# Side-chain swaps in a minibinder against a DUF1874 domain-containing protein

The surface covered by the binder lay along an exposed β-strand of the target, a DUF1874 domain-containing protein, and took in the preceding loop and part of the C-terminal strand. The 66-residue minibinder paired its third strand with this edge through backbone hydrogen bonds.

Target sequence: MVYLLNGPILTDFGLYRYKKISILQAKKILKENKFVSAIGHEATAIFLSELLELDIKYNRIAIKMKQGDLAIVFHLLTRLKEGQVLNIKELCSKDYTLGILKRLE

Starting binder: GRPRIKRIRPFKLPGGIIKVEVEDDDGTIFILLVRKRLLRELLDRLSKVSYASDAEAIMAYMLRRN

All structures and effects on binding were computational judgments drawn from predicted complexes, and none was measured. Each step applied swaps to the current lead, the best design up to that point. Residues belong to the binder unless marked as the target's.

## p.Ile29Leu/p.Ile31Lys

Versus the starting design, p.Ile29Leu/p.Ile31Lys was predicted to bind far worse. Ile29 and Ile31 had hydrogen-bonded to the backbone of target Tyr18 and Tyr16, respectively, with Ile31 also resting against target Leu10. The variant could not be placed reliably. A charge beside that leucine may have been costly, although the swaps were not separated.

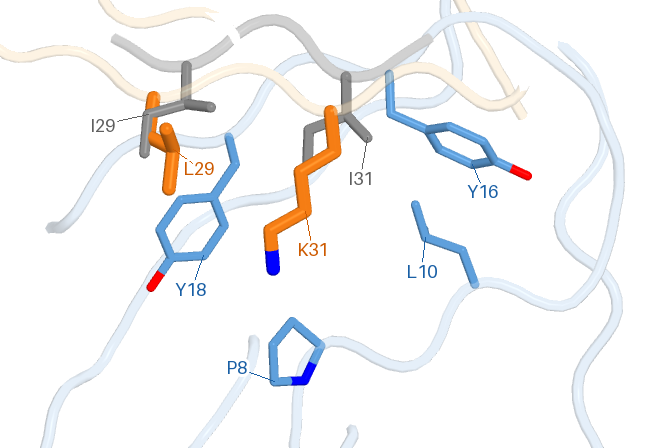
p.Ile29Leu/p.Ile31Lys overlaid on the earlier pose near target Leu10, Tyr16 and Tyr18, with old side chains gray, new ones orange and target residues blue. Here and below, any dashes link polar atoms that lie close in one sampled model; some don't hold up in repeat predictions, and the text doesn't count them.

## p.Thr28Leu/p.Arg35Lys

With the current lead as the baseline, p.Thr28Leu/p.Arg35Lys lowered predicted affinity. Thr28 had touched target Arg17, and Arg35 had lain against target Phe13. No dependable pose emerged, but threonine's preference for strands or arginine's flat, stackable tip may have been missed.

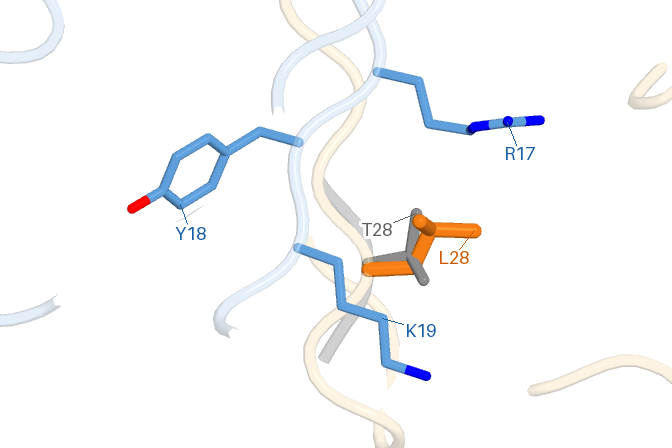
p.Thr28Leu beside target Arg17, Tyr18 and Lys19.

## p.Ile18Val/p.Asp44Ser

Under p.Ile18Val/p.Asp44Ser, modelled binding was better, and this variant became the current lead. Neither position 18, in the second strand, nor position 44, in the first helix, touched the target consistently before or after. Met59 even lost its contact with target Leu15, so the contacts did not explain the gain.

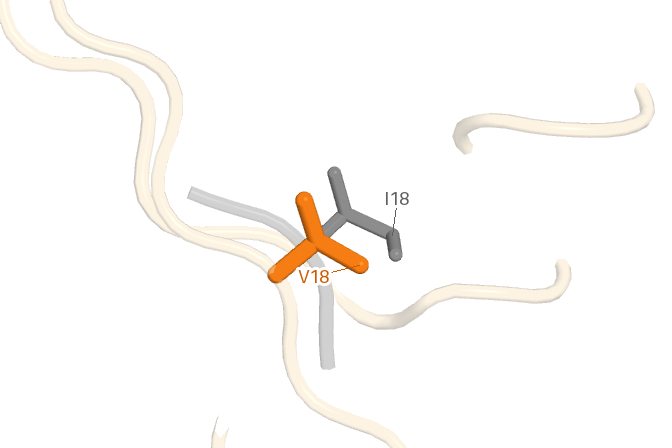
p.Ile18Val, with no target residue near enough to draw.

## p.Ile17Gly/p.Ile31Ser

In simulations of the complex, the p.Ile17Gly/p.Ile31Ser variant was predicted to bind far less favorably than the current lead. The isoleucines had covered target Phe13 and Leu10, respectively, and without them the pose was uncertain. Both swaps removed nonpolar bulk and strand-favoring branching, so either could have been responsible.

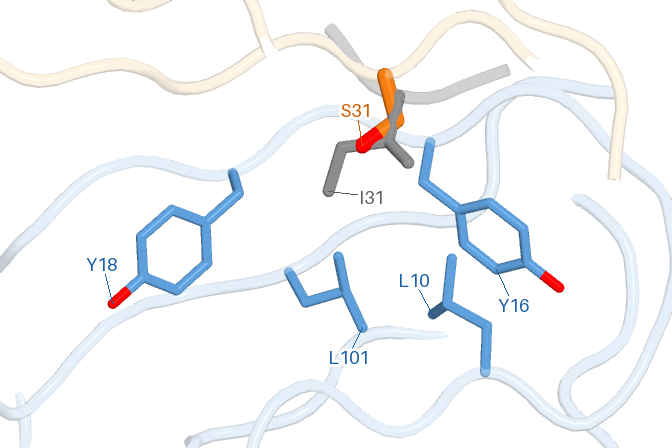
p.Ile31Ser overlaid on the earlier pose near target Leu10, Tyr16, Tyr18 and Leu101.

## p.Ile29Tyr/p.Ile31Met

Versus the current lead, p.Ile29Tyr/p.Ile31Met was predicted to bind about equally well and was not kept. Tyr29 lay against target Tyr18, as Ile29 did in the lead. Met31 retained target Leu10 and also reached the target's Tyr16 and Tyr18, while the backbone bonds persisted. The flexible, nonpolar methionine apparently fitted, but its wider reach brought no net benefit.

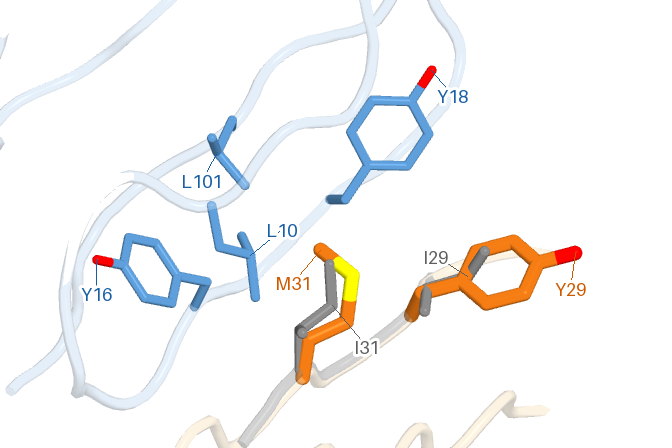
p.Ile29Tyr/p.Ile31Met among target Leu10, Tyr16, Tyr18 and Leu101.

## p.Ile29Leu/p.Val34Phe

Relative to the current lead, p.Ile29Leu/p.Val34Phe lowered computed affinity. Leu29 preserved the backbone bond and side-chain contact with target Tyr18, and position 34 only grazed target Phe13 either way. These unchanged contacts left the decline unexplained, though both swaps removed β-branched residues, which generally stabilize strands.

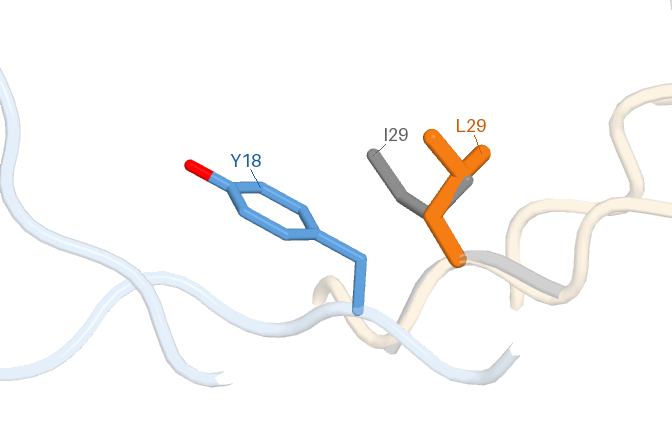
p.Ile29Leu beside target Tyr18.

## p.Thr28Glu/p.Arg65Phe

Under p.Thr28Glu/p.Arg65Phe, predicted binding was worse. Thr28 had met target Arg17, while Arg65, in the second helix, had brushed target Glu105. Glutamate might have been expected to pair with the target's arginine, but no reliable pose supported this. Losing the threonine, or the positive charge near target Glu105, may have mattered.

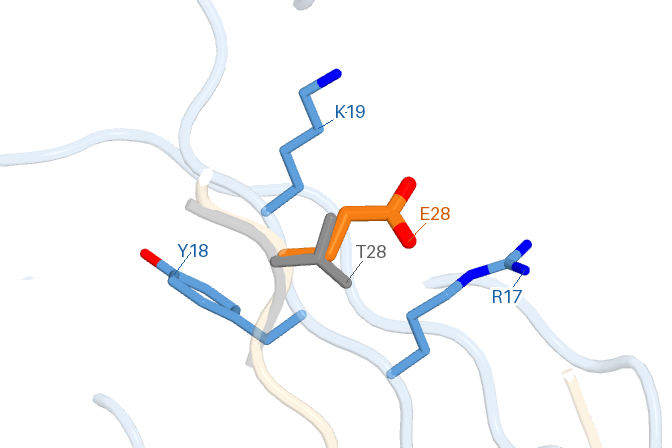
p.Thr28Glu beside target Arg17, Tyr18 and Lys19.

## p.Phe30Leu/p.Ile31Tyr

In simulations, the p.Phe30Leu/p.Ile31Tyr variant was predicted to bind less favorably than the current lead. Phe30 had spanned target Arg17 and Leu104, and Ile31 had adjoined target Leu10. The variant's placement was doubtful, perhaps because leucine shortened the reach of position 30 or a rigid ring fitted poorly at position 31.

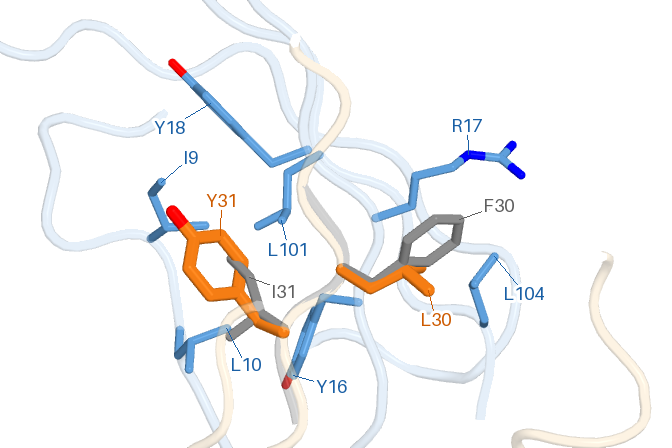
p.Phe30Leu/p.Ile31Tyr near target Leu10, Tyr16, Arg17, Tyr18 and Leu104.

## p.Leu33Phe/p.Arg65Gln

Versus the current lead, p.Leu33Phe/p.Arg65Gln was predicted to bind far worse. Leu33 had nestled against target Leu10 and Phe13 while bonding to the backbone of target Gly14. No trustworthy pose remained. A larger ring may have crowded the target's loop, although the swap at position 65 also removed the charge near target Glu105.

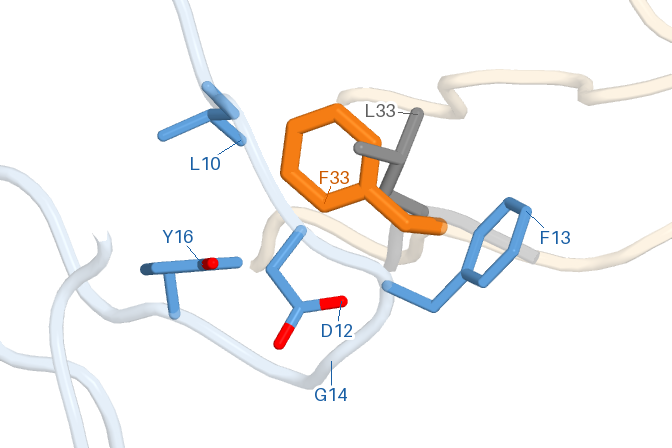
p.Leu33Phe overlaid on the earlier pose near target Leu10, Asp12, Phe13, Gly14 and Tyr16.

## p.Ile17Thr/p.Leu39Lys

Against the current lead, p.Ile17Thr/p.Leu39Lys greatly raised predicted affinity, and both swaps were carried forward. The smaller, still β-branched Thr17 retained the contact with target Phe13, while position 39, in the first helix, remained off the interface. Elsewhere, Asp26 gained a backbone hydrogen bond to target Lys19, and Leu33 reached target Thr11 and Asp12. This suggested closer seating at both ends of the paired strand, though neither swap could be credited alone.

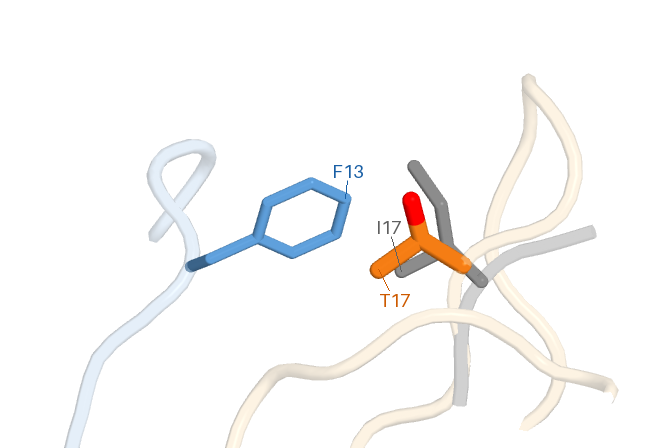
p.Ile17Thr beside target Phe13.

## p.Glu56Tyr/p.Leu63Ile

Under p.Glu56Tyr/p.Leu63Ile, modelled binding was essentially unaffected, and the lead stood. In the second helix, Tyr56 settled against target Leu15 and Leu104, which glutamate had only skimmed. Ile63 kept target Phe13, Gly14 and Glu105 but lost target Leu15, and Arg64 formed a salt bridge with target Glu105. Gains and losses may have cancelled.

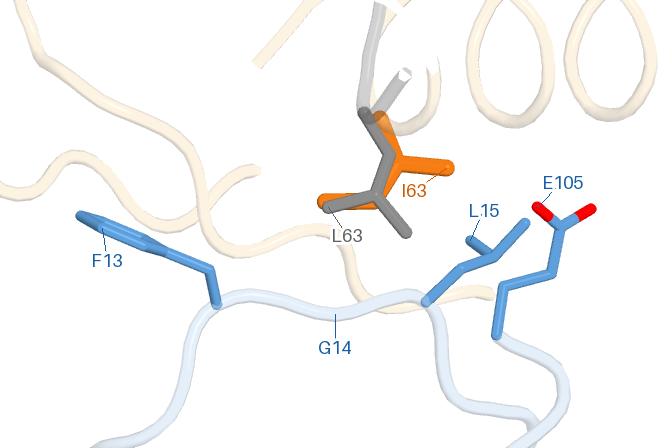
p.Leu63Ile beside target Phe13, Gly14, Leu15 and Glu105.

## p.Ile29Met/p.Asn66Gln

In simulations, the p.Ile29Met/p.Asn66Gln variant was computed to bind about as favorably as the current lead and was set aside. Met29 kept the backbone bond to target Tyr18 but lost the side-chain contact, suggesting that the latter was dispensable. Gln66, another amide, touched target Phe13 as Asn66 had, and Arg64 again paired with target Glu105.

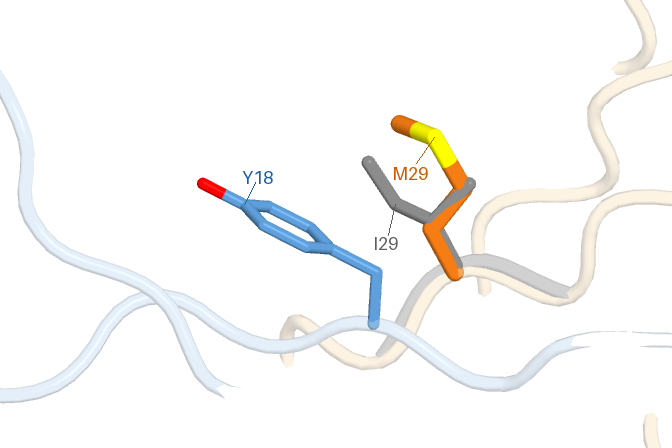
p.Ile29Met beside target Tyr18.

## p.Ile31Arg/p.Asn66Ala

Versus the current lead, p.Ile31Arg/p.Asn66Ala was predicted to bind worse. Arg31 held the backbone bond to target Tyr16, still touched target Leu10 and reached target Tyr18, but brought a charge into largely nonpolar surroundings. Ala66 lost hold of target Phe13. Either change could have outweighed the Arg64 salt bridge to target Glu105, which recurred.

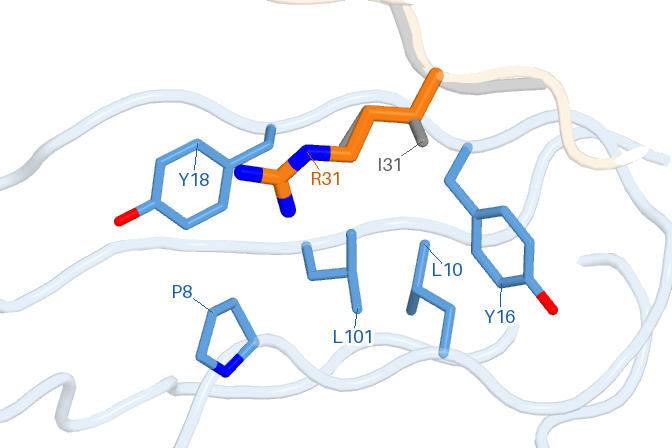
p.Ile31Arg among target Pro8, Leu10, Tyr16, Tyr18 and Leu101.

## p.Phe30Leu/p.Asn66Arg

With the current lead as the baseline, p.Phe30Leu/p.Asn66Arg left computed affinity about level and was not adopted. Leu30 retained target Arg17 but lost target Leu104, Arg66 only skimmed target Phe13, and Arg64 bridged to target Glu105. Tolerance of Leu30 here pointed toward Tyr31 as the liability in p.Phe30Leu/p.Ile31Tyr, although the lead had since changed.

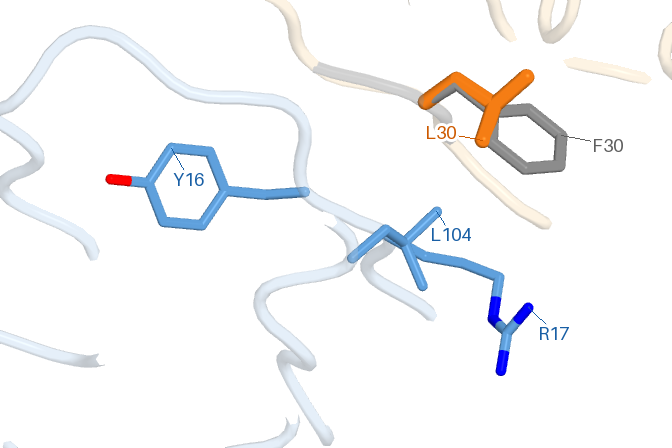
p.Phe30Leu near target Tyr16, Arg17 and Leu104.

## p.Gly27Glu/p.Asn66Met

Under p.Gly27Glu/p.Asn66Met, predicted binding was far worse. Position 27 stayed at the fringe of target Tyr18 and Lys19, while Met66 lost target Phe13 and Leu33 withdrew from target Thr11 and Asp12. Glycine may have allowed a backbone turn into the third strand that larger residues resist.

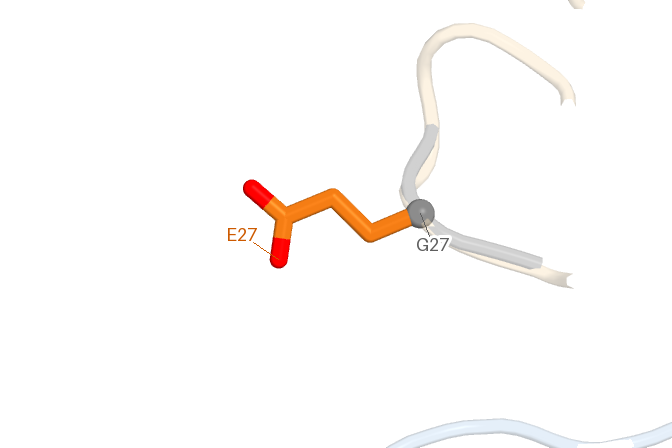
p.Gly27Glu, with no target residue near enough to draw.

## p.Gly27Tyr/p.Leu63Asn

In simulations, the p.Gly27Tyr/p.Leu63Asn variant was predicted to bind far less favorably than the current lead. Tyr27 remained peripheral, and the polar Asn63 gave up leucine's contacts with target Phe13, Gly14, Leu15 and Glu105. Leu33 lost target Thr11 and Asp12, and Met59 lost target Leu15. Instead, Tyr61 met target Leu15 and hydrogen-bonded to target Glu105, which Leu46 also touched, suggesting that the helices had shifted. Either swap could have contributed.

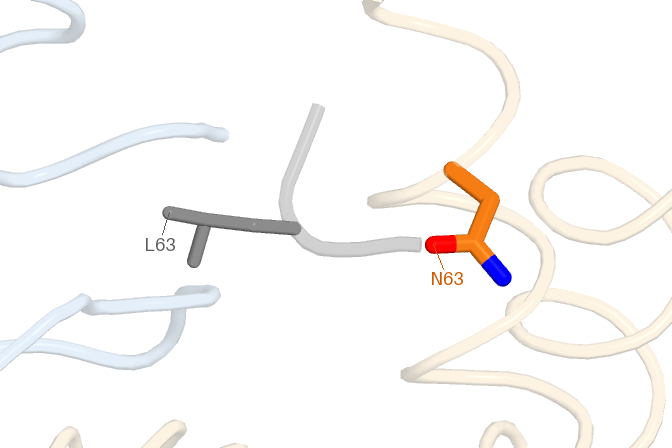
p.Leu63Asn, with the old binder overlaid on the new pose and no target residue near enough to draw.

## The resulting design

The best design overall carried p.Ile17Thr/p.Ile18Val/p.Leu39Lys/p.Asp44Ser. It was predicted to bind far better than the starting design, with a confidently modelled interface.

Final binder: GRPRIKRIRPFKLPGGTVKVEVEDDDGTIFILLVRKRLKRELLSRLSKVSYASDAEAIMAYMLRRN

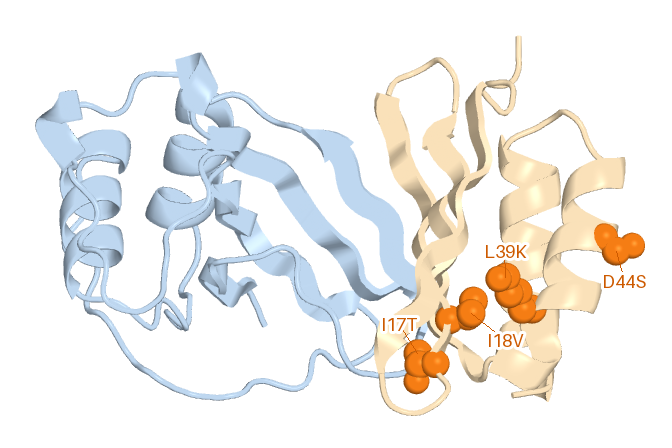
The final complex, with the target pale blue, the binder pale orange and side chains that differ from the start as orange spheres.

## What the predictions favored

The predictions favored an intact edge strand, with binder positions 29, 31 and 33 hydrogen-bonded to the backbone of target Tyr18, Tyr16 and Gly14. Position 31 suited a nonpolar, nonaromatic side chain, isoleucine or methionine, against target Leu10, and position 33 suited leucine against the target's loop. Position 29 accepted isoleucine, tyrosine or methionine, and position 30 phenylalanine or, in one setting, leucine.

Around this core, the favored arrangement paired Asp26 with target Lys19, Thr28 with target Arg17, and Leu32 and Met59 with target Leu15. Thr17, Arg35 and Asn66 surrounded target Phe13, with an aliphatic residue at position 63 covering the neighboring surface.

The predictions argued against charged, small polar or aromatic residues at position 31, a ring at 33, a polar residue at 63, and replacing Gly27, Thr28 or Arg65, although each was seen only in paired swaps. Extra contacts did not guarantee a predicted gain, and both improvements left the paired strand's sequence untouched and included swaps away from the interface.